# Substitutions in a minibinder against a nucleotidyltransferase

Target nucleotidyltransferase: MSRTDRHRLGDILAAVEAIDQAEAVAHRHSDDGELPEVVLAAIQFHVFTIGEAVKALSAGVKDRQPGVPWSDIARMRDLIGHHYYKLDAAIVRATLGAPLDQLRTACEALLADDADQSPGTV

Starting binder: GNEKLIKFLEELAEDLKKRGGFAENIDSDLAKGLAQLIKIIEKYEKNGEDASLLKKFLKTYAKPFHKHLKEYFPEYVGEEEDELFNEFIN

A model of the two together, with the target as the first chain:
Amino acid sequence: MSRTDRHRLGDILAAVEAIDQAEAVAHRHSDDGELPEVVLAAIQFHVFTIGEAVKALSAGVKDRQPGVPWSDIARMRDLIGHHYYKLDAAIVRATLGAPLDQLRTACEALLADDADQSPGTV
Amino acid sequence: GNEKLIKFLEELAEDLKKRGGFAENIDSDLAKGLAQLIKIIEKYEKNGEDASLLKKFLKTYAKPFHKHLKEYFPEYVGEEEDELFNEFIN
């Protein structure tokens, strides 16, 4: 895969990690009235990042993980952006959890496979 | 320290909101959110409360937001602003 595709996969994984951390903050500090707006803003941003990166991935990379619903994942930012007004961390986790786990596993597999086939590049 | 980055983020948020576009309003909210997070962390530390998870959250927010600003709003992010962000990321 191209260097650009590798960077996009890395960006996706970082954004998934960031959503997990935002959800952990909301759970750990559930009595803090100042955090909900910050957590929702961060999650919305990371979902935008994922959608843009998925749209920009080459078709050849996506074809190596055909079980992943790439188009649904790319459209997650549109769905969340329109419905984000009253979300909390529990609703976000219930809505995003399974697609994000599937995406994480696929991106990790693509990066691992590329590293094994690239001559000495890490 | 933190006061310069907070001031930058709050001024950026106001400038983007003033432009009035849909995307600018979203990026305005992101800048305000990051400034607010920095202030919340400072309050936790001043009160002796555990801020370790909030600091981890800060890094996962600030790093990709800094990259986003450089790509989409490079006119706001010069060397001084890069140094401010890098201090928080590292």

All structures and binding outcomes here are predictions from modeled interfaces, not measurements.

## Round 1

What happens on changing Asp27 to Phe in the binder's second helix?

Result: Binding is predicted to improve, and the substitution is carried forward. Asp27 has no stable partner, whereas Phe27 rests against target Phe45, and binder Lys32 gains a salt bridge to target Glu37. An aromatic ring probably covers the nonpolar surface of target Phe45 better than a carboxylate can.

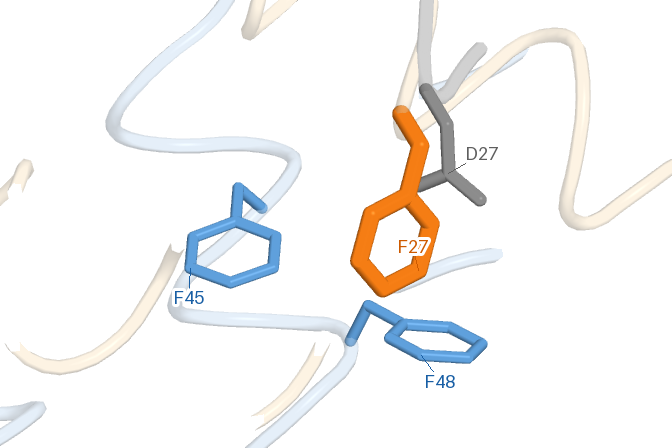
Binder Asp27 to Phe beside target Phe45 and Phe48, with the old side chain gray, the new one orange and target residues blue. The close-ups each come from a single predicted structure, whose polar contacts are dashed; a bond that most other predictions lack is treated as absent in the text.

## Round 2

How does the binder fare with Leu53 to Tyr and Phe57 to Arg, both in its third helix?

Result: By the model, it is far less likely to bind than the best design so far. Leu53 had touched target Ala24, Val25 and Arg28, and Phe57 a nonpolar patch including target Ala22, Val25 and Ala42. The variant cannot be placed reliably, so its contacts are unknown. Burying a charge or crowding in a ring could each be responsible.

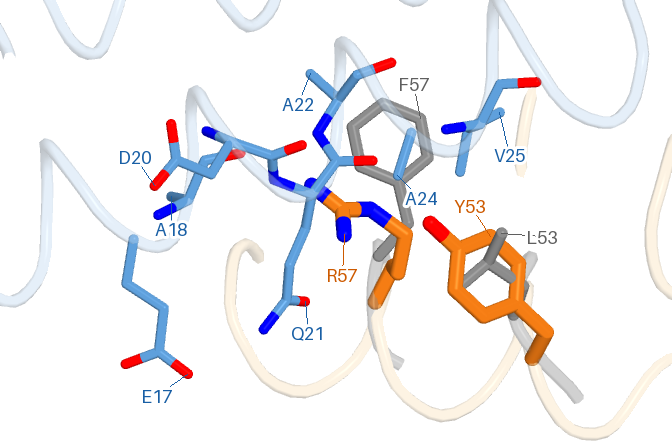
Binder Leu53 to Tyr and Phe57 to Arg, overlaid on the earlier pose near target Gln21, Ala22, Ala24 and Val25.

## Round 3

What does a charge reversal, Asp29 to Lys, do in the binder's second helix?

Result: Predicted binding is about the same, and Asp29 stays. Its hydrogen bond to target Tyr84 gives way to packing against the same residue, while binder Lys32 loses its salt bridge to target Glu37. Neither charge seems preferred here.

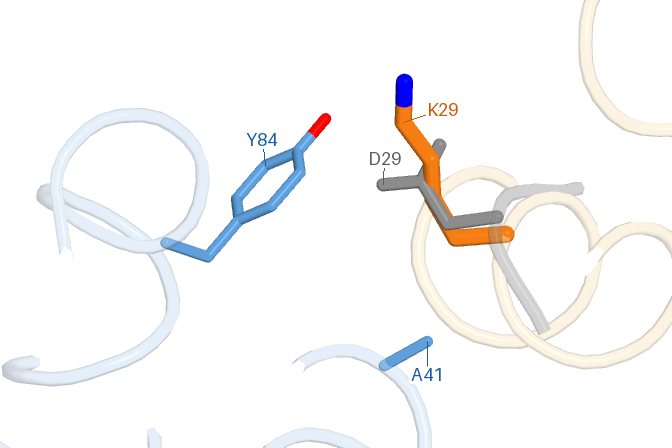
Binder Asp29 to Lys near target Ala41 and Tyr84.

## Round 4

What follows from Gln36 to Met, also in the binder's second helix?

Result: The model sees little difference, so Gln36 remains. Glutamine lies against target Val38, and methionine reaches both Val38 and Glu37. Touching more of the target does not necessarily make a better design.

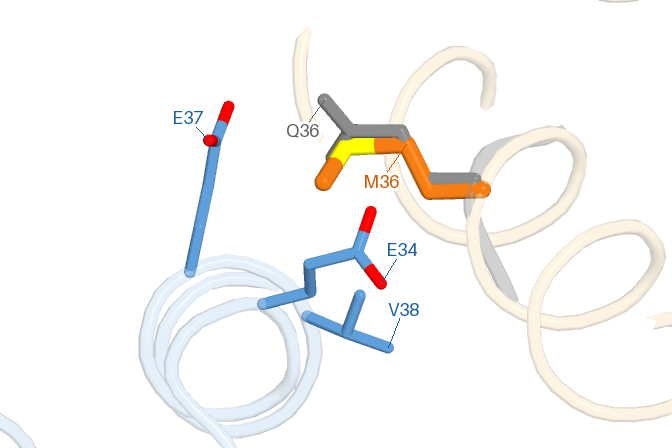
Binder Gln36 to Met with target Glu34, Glu37 and Val38.

## Round 5

How does Lys43 to Arg, in the binder's second helix, affect the design?

Result: The model makes binding more likely, and Arg43 joins the best design so far. Lysine forms a salt bridge with target Glu34, while arginine pairs with both Asp32 and Glu34, plausibly because its broad charged group can span this acidic loop. Farther away, binder Ala23, Ile26 and Leu30 gain contacts with target Phe48, Gln44 and Ala42, respectively.

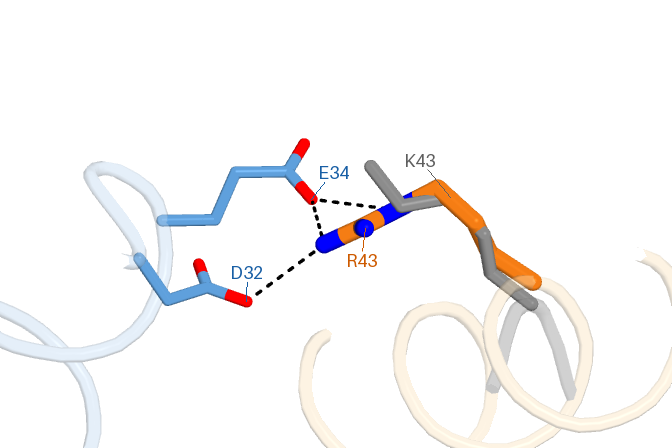
Binder Lys43 to Arg beside target Asp32 and Glu34.

## Round 6

What comes of pairing Lys67 to Thr with His68 to Leu in the binder's third helix?

Result: The pair is predicted to impair binding greatly and is dropped. Thr67 loses the salt bridge that lysine made with target Asp11, while Leu68 keeps histidine's contacts with target Phe45 and Thr49. The bridge from binder Lys32 to target Glu37 also disappears. Lost charge pairing is a plausible cause, although neither substitution is tested alone.

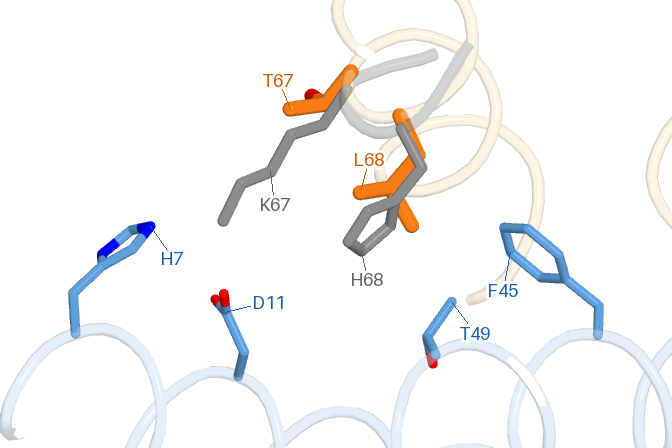
Binder Lys67 to Thr and His68 to Leu with target Asp11, Phe45 and Thr49.

## Round 7

What is the effect of Lys56 to Glu in the binder's third helix?

Result: Binding becomes less likely, by the model, and Lys56 is retained. Lysine lies along target Gln21, which glutamate only grazes. The longer hydrocarbon stretch of lysine may provide useful packing, though the reversed charge could also matter.

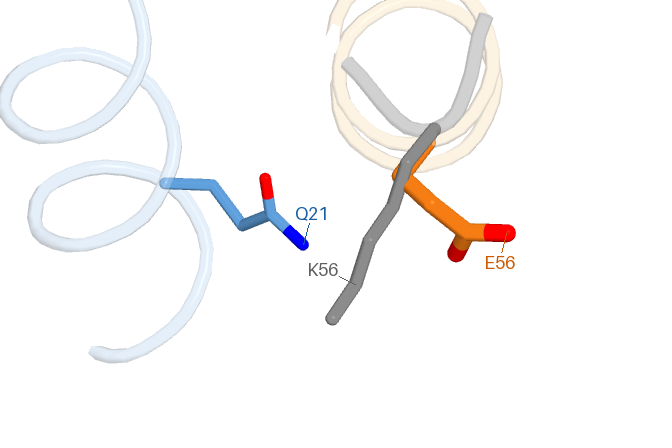
Binder Lys56 to Glu beside target Gln21.

## Round 8

How does the design respond to Ile26 to Tyr in the binder's second helix?

Result: Predicted binding is severely impaired, so Ile26 stays. Isoleucine fits against target Gln44, Phe45 and Phe48. Tyrosine keeps only Phe48 of these and reaches target Tyr84, while binder Phe22 and Ala23 lose their hold on target Phe48. The larger ring probably disturbs the local fit, at a cost that new hydrogen bonds from binder Asn25 and Asp29 to target Tyr84 do not repay.

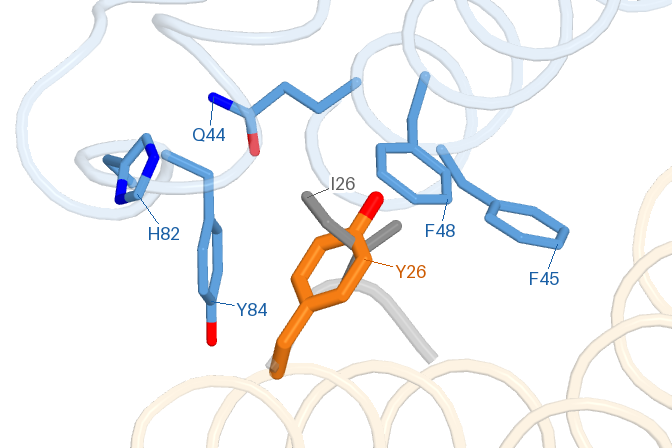
Binder Ile26 to Tyr among target Gln44, Phe45, Phe48 and Tyr84.

## Round 9

What about the neighboring binder position, with Phe27 to Trp?

Result: This variant is much less likely to bind, by the model, and Phe27 is kept. In the best design so far, phenylalanine touches target Phe45 and Phe48, but tryptophan meets only Phe45. Binder Phe22 also parts from target Phe48 and Arg77, and binder Ala23 from target Phe48. Ring size appears to matter as well as aromatic character.

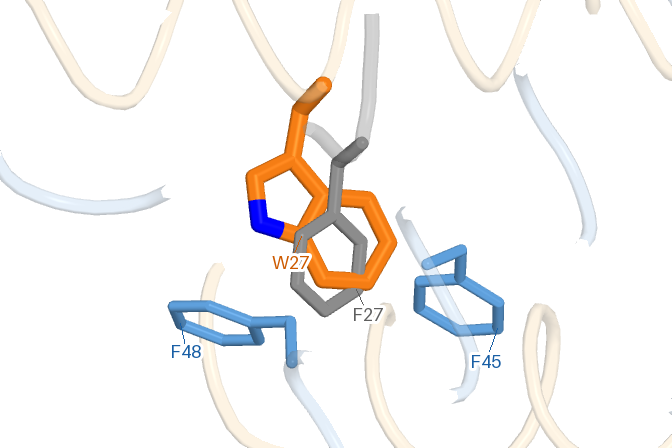
Binder Phe27 to Trp beside target Phe45 and Phe48.

## Round 10

What does Asp50 to Asn do in the loop between the binder's second and third helices?

Result: It is predicted to impair binding and is not adopted. Aspartate sits at the edge of contact with target Arg28 and His29, and asparagine brushes only His29. Such faint contacts explain little, but removing the negative charge may weaken a longer-range attraction to target Arg28.

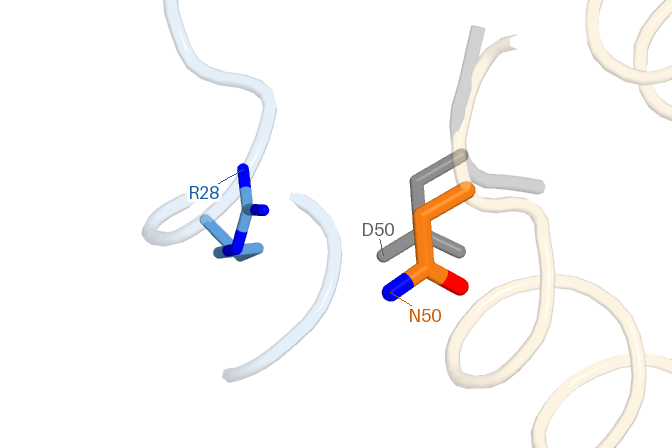
Binder Asp50 to Asn near target Arg28.

## Round 11

How does Phe22 to Leu, early in the binder's second helix, turn out?

Result: The model finds binding less likely, leaving Phe22 in place. The ring lies against target Phe48 and Arg77, whereas leucine meets target Gly81 instead. Binder Ala23, Ile26 and Leu30 also lose the contacts gained in round 5. A flat ring may suit the target's aromatic and arginine side chains better than a branched chain does.

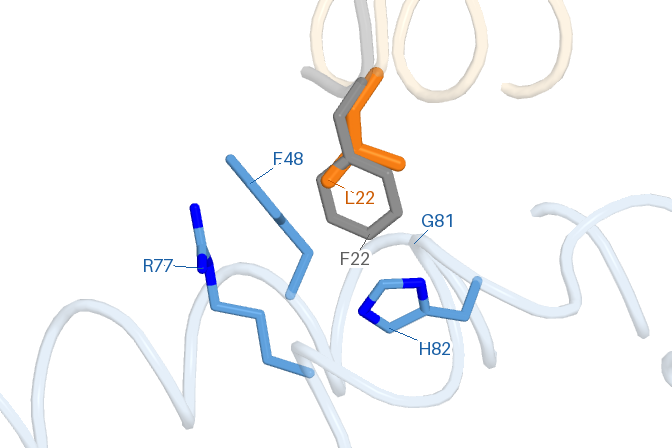
Binder Phe22 to Leu with target Phe48, Arg77 and Gly81.

## Round 12

What changes with Leu37 to Met in the binder's second helix?

Result: Predicted binding holds about level, and Leu37 stays. Both side chains touch target Val38. Methionine also reaches target Leu35, but binder Phe57 loses contact with target Val39. Either nonpolar side chain seems adequate for this hydrophobic spot.

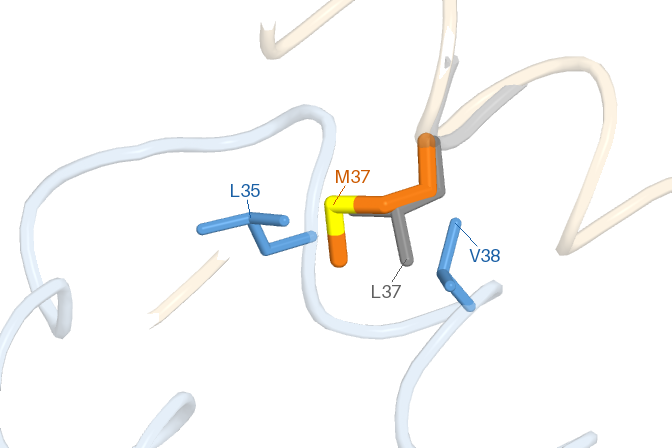
Binder Leu37 to Met beside target Leu35 and Val38.

## Round 13

What happens with Leu54 to Glu in the binder's third helix?

Result: A large impairment of binding is predicted, and the substitution is discarded. Leucine had nestled against target His29 and Leu35, and the model finds no dependable arrangement for the variant. A likely reason is the cost of stripping water from a carboxylate to seat it on a largely nonpolar surface.

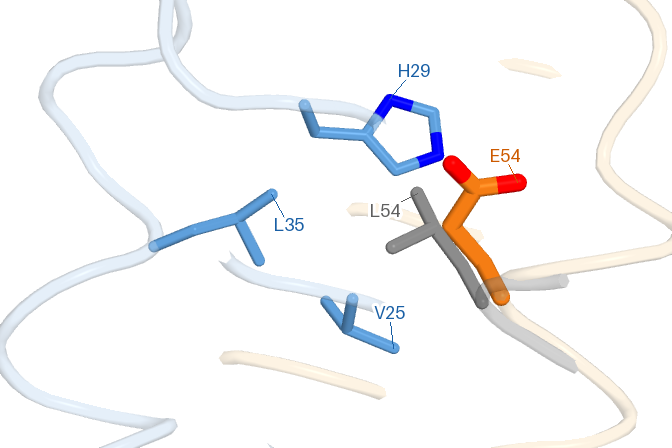
Binder Leu54 to Glu, overlaid on the earlier pose near target Val25, His29 and Leu35.

## Round 14

How do Tyr61 to Asn and Pro64 to Leu act together in the binder's third helix?

Result: They are predicted to improve binding, and both are carried forward. Tyr61 had hydrogen-bonded to the backbone of target Ala18 and Ile19 and touched target Ala18, Ala22, Ala42 and His46. Asn61 replaces all this with a hydrogen bond to His46. Leu64 keeps proline's contact with target His46 and adds target Ala14. Replacing proline may also steady the helix, but neither substitution can be credited separately.

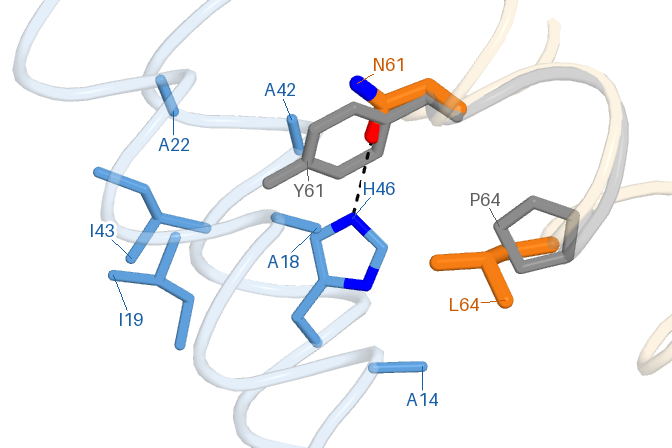
Binder Tyr61 to Asn and Pro64 to Leu among target Ala14, Ala18, Ile19, Ala22, Ala42 and His46.

## Round 15

What follows from Ile26 to Met in the binder's second helix, with Leu53 to Glu in its third?

Result: Binding is about as likely as before, by the model, and neither is kept. Met26 retains target Gln44 and Phe48 but loses Phe45. Glu53 gives up leucine's contact with target Ala24, still touches Val25, and forms a salt bridge with Arg28 and a hydrogen bond to His29. Polar gains may balance the lost packing.

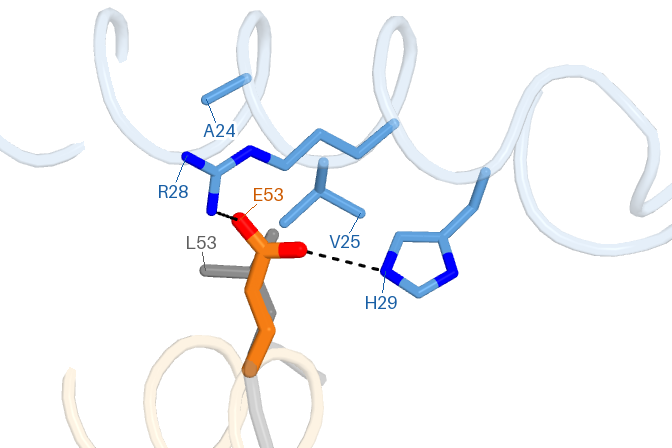
Binder Leu53 to Glu with target Ala24, Val25, Arg28 and His29.

## Round 16

How does the binder fare with Phe57 to Gln in its third helix?

Result: The prediction hardly moves, and Phe57 remains. In the best design so far, the ring touches target Gln21, Ala22, Val25 and Ala42. Glutamine keeps Ala22 and Val25, which suggests that an uncharged side chain covering part of the patch is enough.

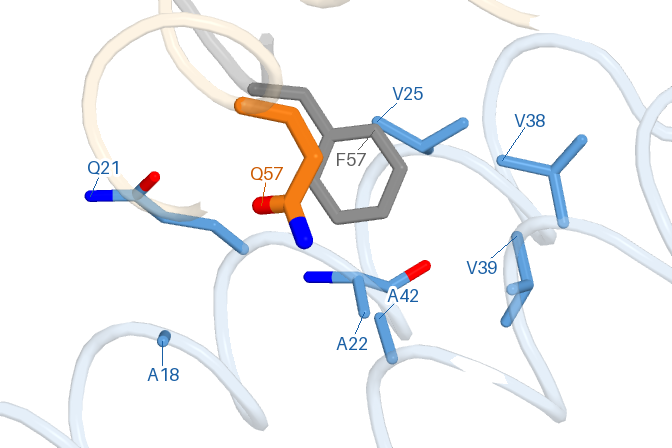
Binder Phe57 to Gln near target Gln21, Ala22, Val25 and Ala42.

## Round 17

What does removing a hydroxyl, through Tyr44 to Phe, do in the binder's second helix?

Result: Predicted binding is essentially unchanged, so Tyr44 stays. Phenylalanine loses the hydrogen bonds to target His29 and Asp32, along with the packing against Asp32, but still rests on His29. Those bonds may add little because water can satisfy the same groups.

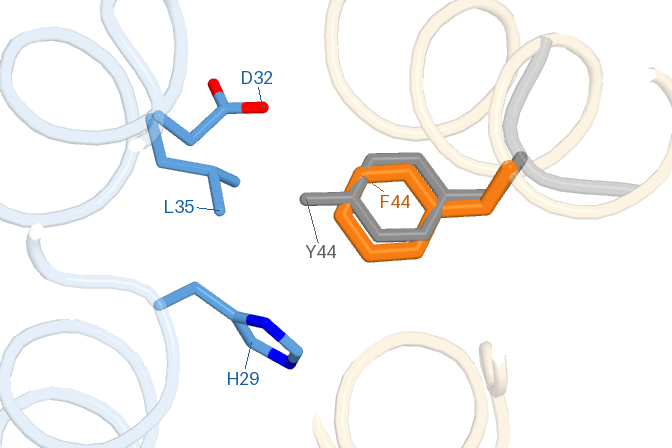
Binder Tyr44 to Phe beside target His29, Asp32 and Leu35.

## Round 18

What is the effect of Phe57 to Ile in the binder's third helix?

Result: The model puts it level with the best design so far, which keeps Phe57. Isoleucine holds on to target Gln21 and Val25 while losing Ala22 and Ala42. As with glutamine, contact with target Val25 survives, and an aromatic ring appears unnecessary.

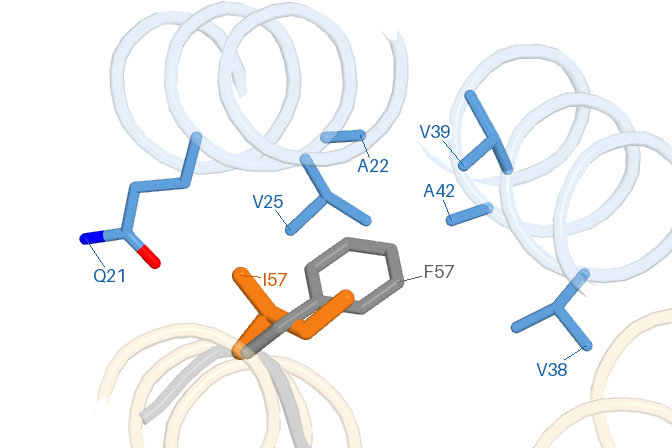
Binder Phe57 to Ile near target Gln21, Ala22, Val25 and Ala42.

## Round 19

What happens when Phe22 to Leu in the binder's second helix accompanies Leu53 to Asp in its third?

Result: The pair leaves predicted binding about the same and is not adopted. Leu22 loses the ring's packing against target Phe48 and Arg77, only skimming Arg77 and Gly81. Asp53 trades leucine's contacts with target Ala24 and Val25 for a salt bridge to Arg28 and a hydrogen bond to His29. Since Leu22 alone is unfavorable in round 11, Asp53 may be compensating, although binder positions 61 and 64 have also changed since then.

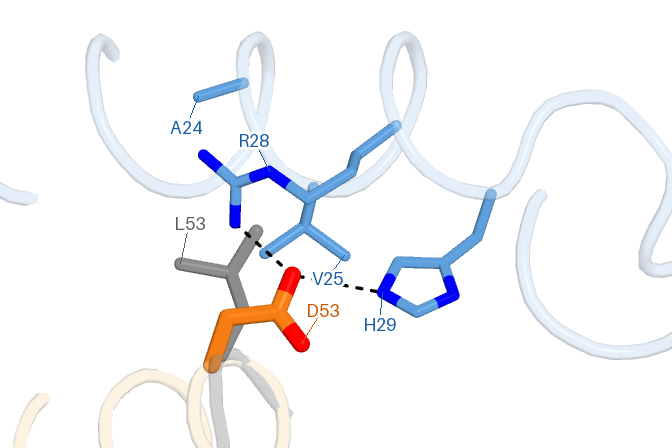
Binder Leu53 to Asp with target Ala24, Val25, Arg28 and His29.

## The best design overall

The design from round 14 ranks highest: GNEKLIKFLEELAEDLKKRGGFAENIFSDLAKGLAQLIKIIERYEKNGEDASLLKKFLKTNAKLFHKHLKEYFPEYVGEEEDELFNEFIN

It carries Asp27 to Phe, Lys43 to Arg, Tyr61 to Asn and Pro64 to Leu. By the model, it is far more likely to bind than the starting design, and its interface is predicted with confidence.

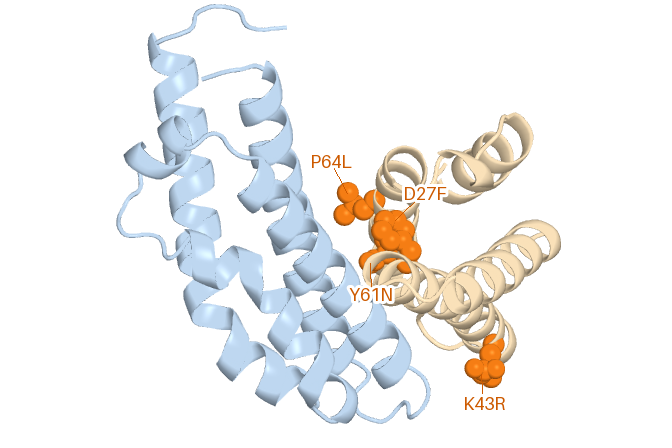
The whole final complex, with the target pale blue, the binder pale orange and side chains that differ from the start as orange spheres.

## What this target wants from a binder

The predictions favor closely fitted nonpolar side chains around target Phe45 and Phe48, supplied by binder Phe22, Ile26 and Phe27. They also favor binder Leu54 against target His29 and Leu35, and the combination of binder Asn61 and Leu64 beside target His46.

Around this packing, the model prefers complementary charges. Binder Arg43 faces target Glu34, binder Lys67 faces target Asp11, and binder Asp50 forms a salt bridge with target Arg28 in the final model. The case for Lys67 rests on a paired substitution. Beside target Gln21, binder position 56 does better with lysine than with glutamate.

Binder positions 29, 36, 37 and 44 tolerate the alternatives tried. Position 57 accepts glutamine or isoleucine, and position 53 accepts an acidic side chain, at least in the pairs tested.

The predictions argue against bulkier rings at binder positions 26 and 27, leucine alone at 22, asparagine at 50 and glutamate at 54. They also strongly disfavor binder Tyr53 with Arg57, and Thr67 with Leu68.